Client: My target is the bacterial transcription termination/antitermination protein NusG: MSTVRARGREFLTMTMRWYAVQTLSGSEEKAVAALRQRVELHSLGPRFGRILVPSETVIDPKTKRKQTRRFFPGYVLVEMTLDNATFHLVKNTPRITGFVGDARNPSPVPNAEVDKITKMIAGDEDEAPRPVVDFEVGEEVRLTEGRYASMRGTIDEINEARGKVRVIINMFGRPVPTELSLHQIEKLQ

My starting design is a 67-residue minibinder: QKEITLSDLFGLIFKRAFKKIKSKKSRRRRRRAGRYYLRSFKYFYKKLSRPERRPFRRFLSELKRLA

Computed backbone of the complex, before any changes:
């Protein structure tokens, strides 16, 4: 491997950095898939590293299935060497709107900042997914199990940290407060 | 060349989010949208060490007001 000193710019452009790339919201994974396909098609694989879609895994209380929530909706992190070819390849990828920063000179994200994200992602793999809290105080819900199954109540208090809600059930004109888990209630539609 | 921090990125995200929230016609829908962003942000925030939380504190306050 020869080093050409007159190519100081080439040396800097050969260094991979992290960049924030704006996507259409909700299309982050499709944008990443399209980018990977185009990288391969244009033989630019050696100029790209990892691509991160920072997210958490949660449990949908209705379906009991895992789902993914984005920390950075509408953005992905791409490890890449920045030059004219890679810039235009990323910018012309379907569902990508552009780089964060100056239109001609994208702003990199320091490695130390990205390390915070990768550490969080690694830690989340060891944790049980948390339930999605999609309810609000004052909302009418139906109880799905227990002695009061099929009855309706109004949410009075939500404890997100514990995954608990307090629901007021109207029992023939009498308010009855009861504490429930999020999976013991459902939206009325 | 100017670098982007995670705090800067959240600023951009919440600018887009507030635009979407303001476009919602009902107060109930606006508060629901606010709770969505607050929940994901609180999770991220709690994963940070205490010194790392400082640049993000303003977002927590703003989102709590919308939720």
């Amino acid at each position: 491997m020869s080093t050409v000193r007159a190519r100081g710019r080439e040396f800097l452009t050969m260094t991979m950095r992290w960049y924030a790339v704006q996507t259409l919201s909700g299309s982050e994974e499709k944008a990443v898939a399209a980018l990977r396909q185009r990288v391969e098609l244009h033989s630019l694989g050696p100029r790209f590293g990892r691509i991160l879609v920072p997210s958490e895994t949660v449990i949908d209380p209705k379906t009991k299935r895992k789902q993914t929530r984005r920390f950075f909706p509408g953005y992905v992190l791409v490890e890449m060497t920045l030059d004219n070819a890679t810039f235009h390849l990323v910018k012309n990828t379907p569902r990508i709107t552009g780089f964060v920063g100056d239109a001609r000179n994208p702003s990199p994200v320091p490695n130390a900042e990205v390390d915070k994200i990768t550490k969080m992602i690694a830690g989340d793999e060891d944790e049980a997914p948390r339930p999605v809290v999609d309810f609000e105080v004052g909302e009418e819900v139906r109880l799905t199990e227990g002695r009061y199954a099929s009855m309706r109540g109004t949410i009075d208090e939500i404890n997100e940290a514990r995954g608990k809600v307090r629901v007021i059930i109207n029992m023939f004109g009498r308010p009855v407060p009861t504490e429930l888990s999020l999976h013991q209630i459902e939206k009325l539609q | 060349q100017k670098e982007i921090t995670l705090s800067d990125l959240f600023g951009l995200i919440f600018k887009r989010a507030f635009k979407k929230i303001k476009s919602k016609k009902s107060r109930r829908r606006r508060r629901r949208a606010g709770r969505y962003y607050l929940r994901s942000f609180k999770y991220f925030y709690k994963k940070l060490s205490r010194p790392e939380r400082r640049p993000f504190r303003r977002f927590l306050s703003e989102l709590k007001r919308l939720a």

What does the site look like?

Consultant: The binder's opening loop runs along target residues P106 to P110. Its first helix covers a hydrophobic patch around the target's F72, Y75 and I117, and its second meets the target's F71 and M120 beside the charged E56, R69 and D124. All structures and outcomes here are computed rather than measured.

Client: What does the binder mutation Y43S do?

Consultant: Predicted affinity rises. In helix 2, the tyrosine lies against target E56, F71 and R130 and hydrogen-bonds to D124. Serine instead hydrogen-bonds to target E56 and R69, suggesting that a small polar group suits this charged spot. This mutant becomes the running best.

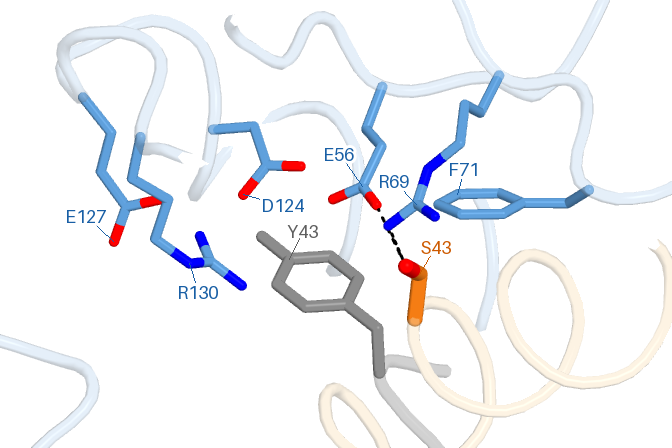
Y43S is shown with the old side chain in gray, the new one in orange, and target residues including E56, R69 and D124 in blue. Each close-up shows one of several predicted models, with close polar atoms joined by dashes; a bond that most other predictions lack is treated as absent in the text.

Client: And adding E3H+E52R?

Consultant: That brings a large predicted loss. In the opening loop, histidine loses the salt bridge to target R17. In helix 3, arginine gives up the bridge to target K119 and puts positive charge near target K116. Both plausibly hurt, but their effects cannot be separated.

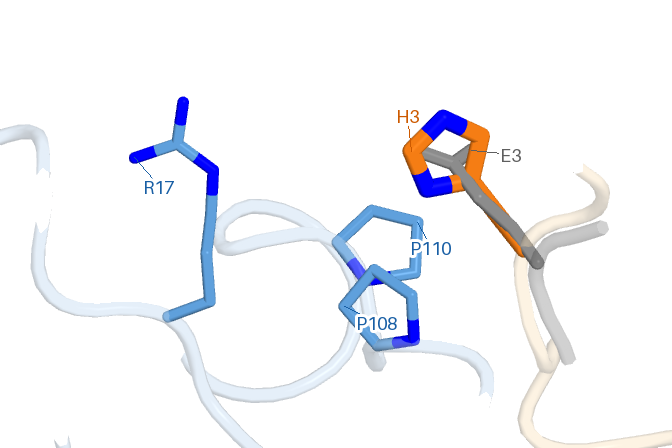
E3H is shown with target R17, P108 and P110.

Client: How does K47D fare?

Consultant: It is expected to be a much weaker binder. This helix 2 lysine forms salt bridges with target E56 and D124 while resting against F71 and M120. Aspartate keeps only the M120 contact, and is probably too short and unfavorably charged for those acidic neighbors.

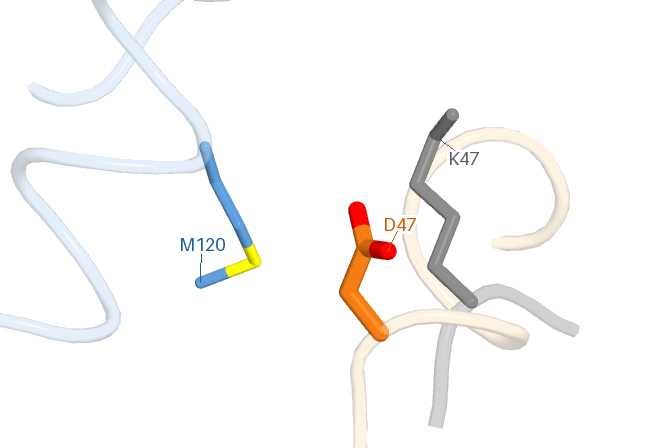
K47D is shown near target M120, with the old binder laid onto the new pose.

Client: What about L9Y?

Consultant: Predicted affinity falls sharply. The helix 1 leucine nestles among target A20, F72 and Y75. Tyrosine touches target A20 and V100 but leaves both aromatic rings, while binder I4 loses target V100 and V109. The larger ring seems to disturb the surrounding fit.

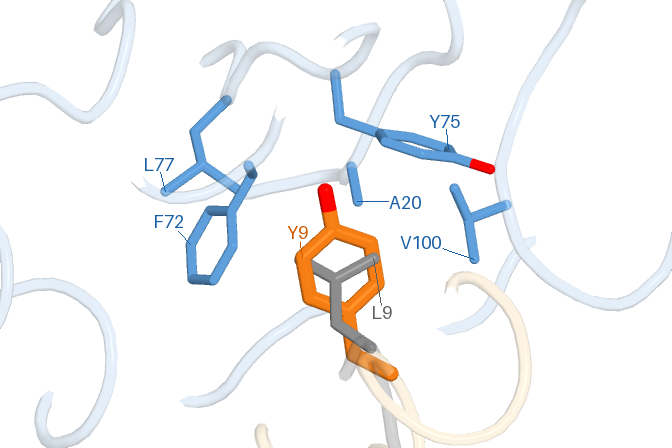
L9Y is shown among target A20, F72, Y75 and V100.

Client: What happens with L6Q?

Consultant: The predicted effect is strongly negative. Leucine, early in helix 1, contacts target F72, E113, K116 and I117. Glutamine retains only the I117 contact and the backbone hydrogen bond to E113. A polar amide is probably a poor match for this largely hydrophobic surface.

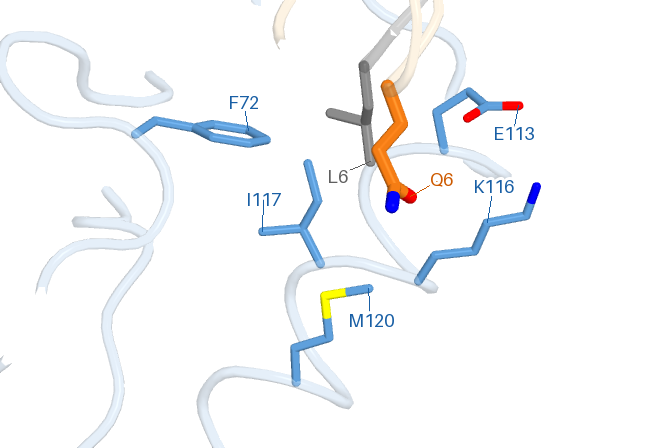
L6Q is shown with target F72, E113, K116 and I117.

Client: And S40N?

Consultant: This mutant outperforms the running best in silico. The helix 2 serine only grazes the target. Asparagine reaches target R69, R70 and P73 and hydrogen-bonds to the R70 backbone, so its extra length appears to bridge a gap. S40N is carried forward with Y43S.

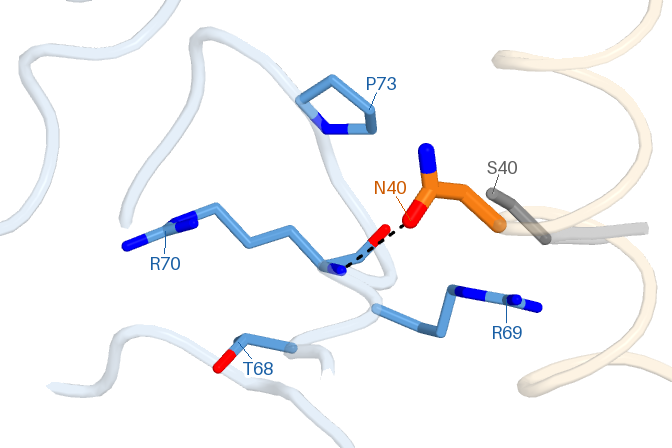
S40N is shown beside target R69, R70 and P73.

Client: What does K47R do?

Consultant: Predicted affinity is about unchanged. Arginine preserves the salt bridges to target E56 and D124, trading the contact with target F71 for a hydrogen bond to the backbone of target M120. Either long, positive side chain seems to serve, and lysine stays.

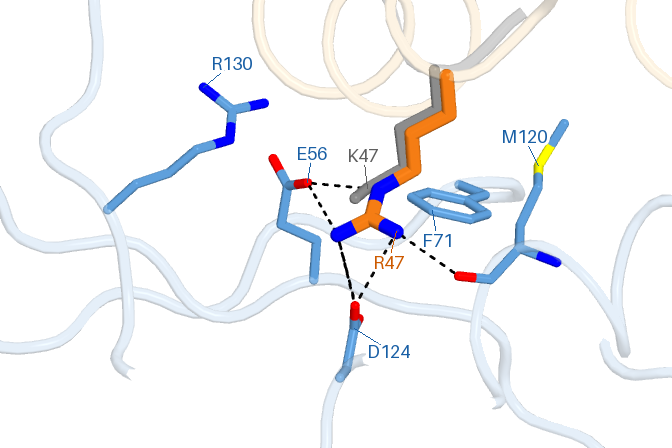
K47R is shown with target E56, F71, M120 and D124.

Client: How about K20A+S43N?

Consultant: The pair underperforms badly in silico. In helix 1, alanine removes a glancing contact with target S25. Asparagine still hydrogen-bonds to target E56 but loses target R69, and binder N40 no longer rests against target R69 and R70. Crowding at position 43 could be responsible, though neither mutation is tested alone.

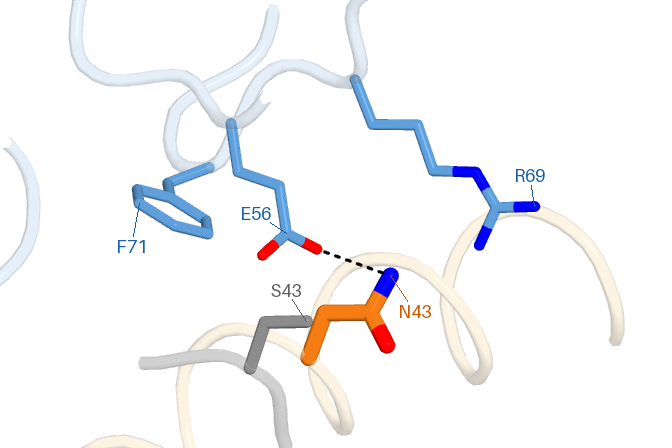
S43N is shown with target E56, R69 and F71.

Client: And I13V+K46R?

Consultant: Together they give a predicted gain. In helix 1, valine keeps isoleucine's contacts with target F72, P73 and Y75. In helix 2, position 46 exchanges a hydrogen bond to the target's V133 backbone and a salt bridge to its E160 for a bridge to its E56, despite lying against the like-charged target R130. Neither mutation can take sole credit, and both join the running best.

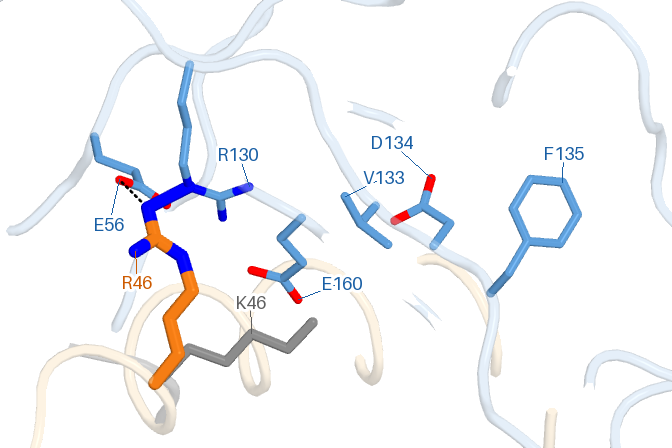
K46R is shown among target E56, R130, V133 and E160.

Client: What does Q1P change?

Consultant: The predicted effect is neutral. Both residues lie against target P108, so the tip of the opening loop seems tolerant. Glutamine is retained.

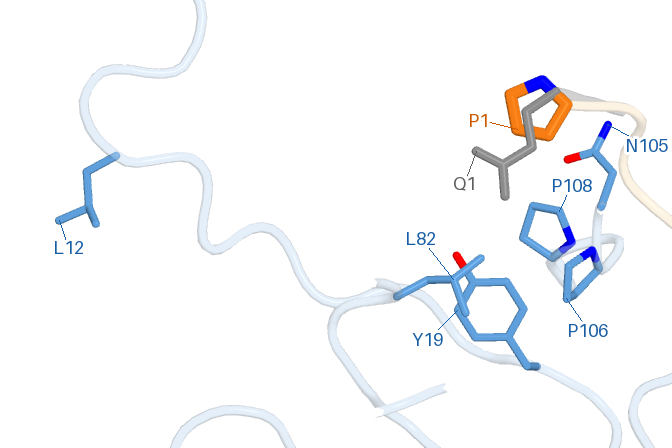
Q1P is shown near target N105, P106 and P108.

Client: How does S43R compare?

Consultant: It is expected to be a weaker binder. Arginine gains a salt bridge to target E56 but loses contact with target R69, and binder N40 loses its hydrogen bond to the target's R70 backbone. As with tyrosine and asparagine, a side chain larger than serine appears to fit less well.

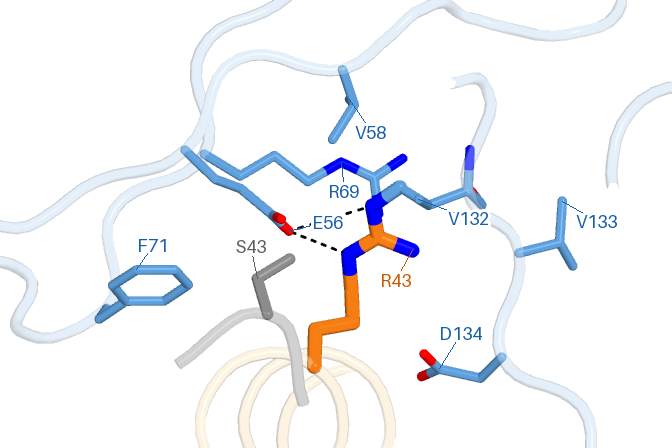
S43R is shown with target E56, R69 and F71.

Client: What about R46E?

Consultant: Predicted affinity holds roughly steady, and arginine stays. Glutamate makes no lasting target contact, giving up the bridge to target E56 but also removing the like charge beside target R130. Those changes may cancel. This hints that I13V matters in the earlier pair, without proving it.

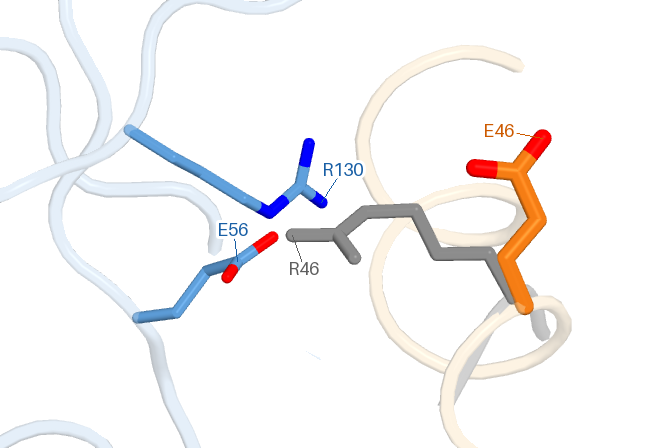
R46E is shown with target E56 and R130.

Client: And K2N?

Consultant: It performs about the same in silico, so lysine remains. This loop position hydrogen-bonds to target S107 through its backbone, which either residue can supply.

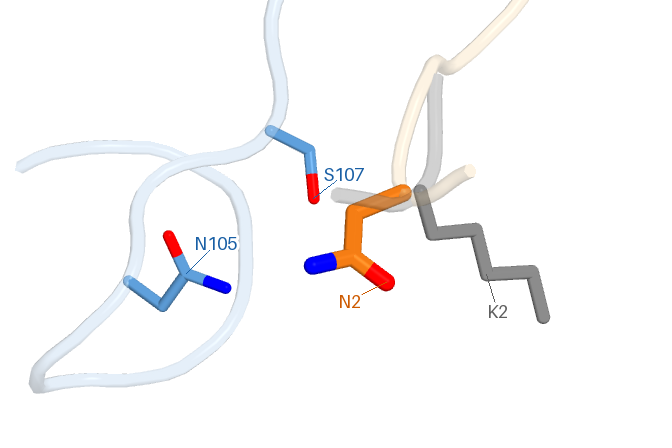
K2N is shown beside target N105 and S107.

Client: What happens with R39Y?

Consultant: There is no clear predicted gain or loss. In helix 2, tyrosine removes a positive charge beside target R69, keeps touching it, and adds hydrogen bonds to the target's D134 backbone and K187. The contacts do not explain why this brings no benefit. The running best is unchanged.

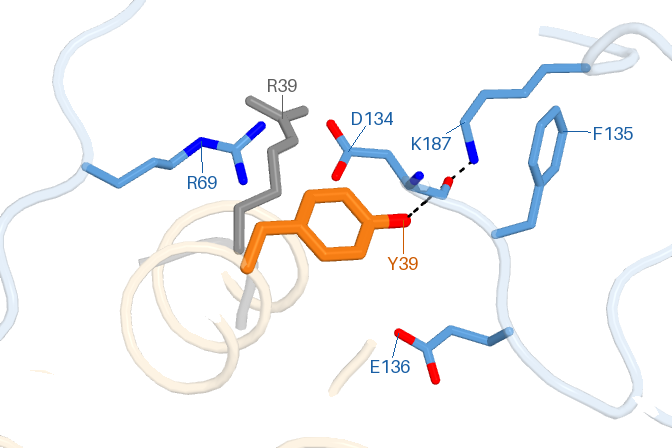
R39Y is shown with target R69, D134 and K187.

Client: How does L6N fare?

Consultant: Predicted affinity falls. Asparagine still touches target F72 and I117 and adds hydrogen bonds to target E113, but loses target K116. Taken with L6Q, this suggests that polar groups cannot replace leucine's hydrophobic bulk here.

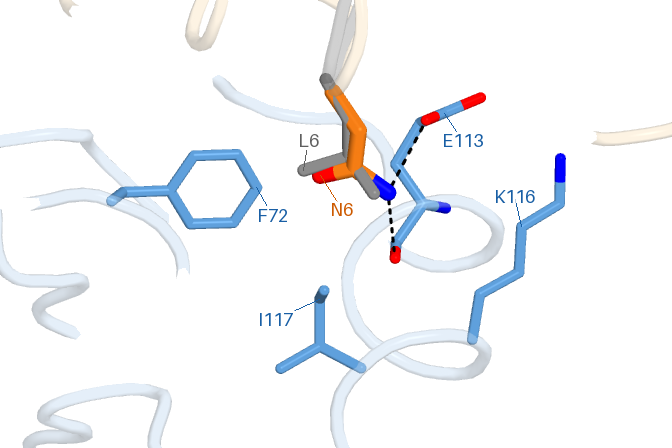
L6N is shown among target F72, E113, K116 and I117.

Client: Which design is best overall?

Consultant: The one carrying I13V+S40N+Y43S+K46R, which has a confidently modelled interface and is expected to be a much stronger binder than the start: QKEITLSDLFGLVFKRAFKKIKSKKSRRRRRRAGRYYLRNFKSFYRKLSRPERRPFRRFLSELKRLA

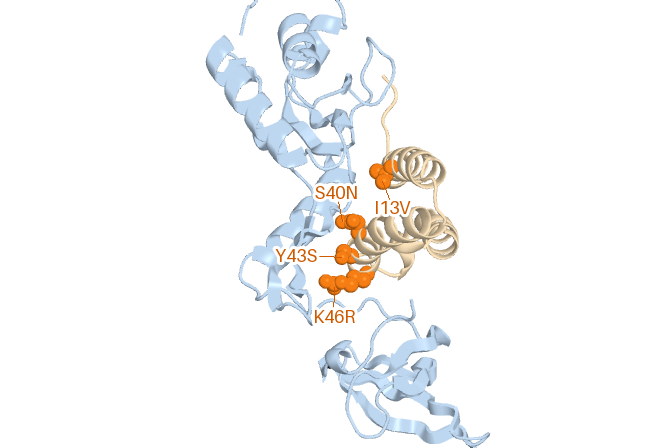
The whole final complex is shown with the target pale blue, the binder pale orange, and side chains that differ from the start as orange spheres.

Client: So what does this target want from a binder?

Consultant: The predictions favor aliphatic side chains on helix 1 against the target's F72 patch: leucine at binder positions 6 and 9, with valine fitting at 13. On helix 2, they favor asparagine at 40 to reach the target's R70 backbone, a small serine at 43, and lysine or arginine at 47 for target E56 and D124. Binder I4, R16 and F44 also sit in the modelled interface, though no mutant tests them, while binder positions 1, 2, 39 and 46 tolerate the replacements tried.

The predictions argue against polar amides at binder position 6, a bulky ring at 9, larger residues at 43, negative charge at 47, and replacing the glutamates at 3 and 52 together. An added hydrogen bond or salt bridge is no assurance of a predicted gain, especially when existing contacts are lost to make it.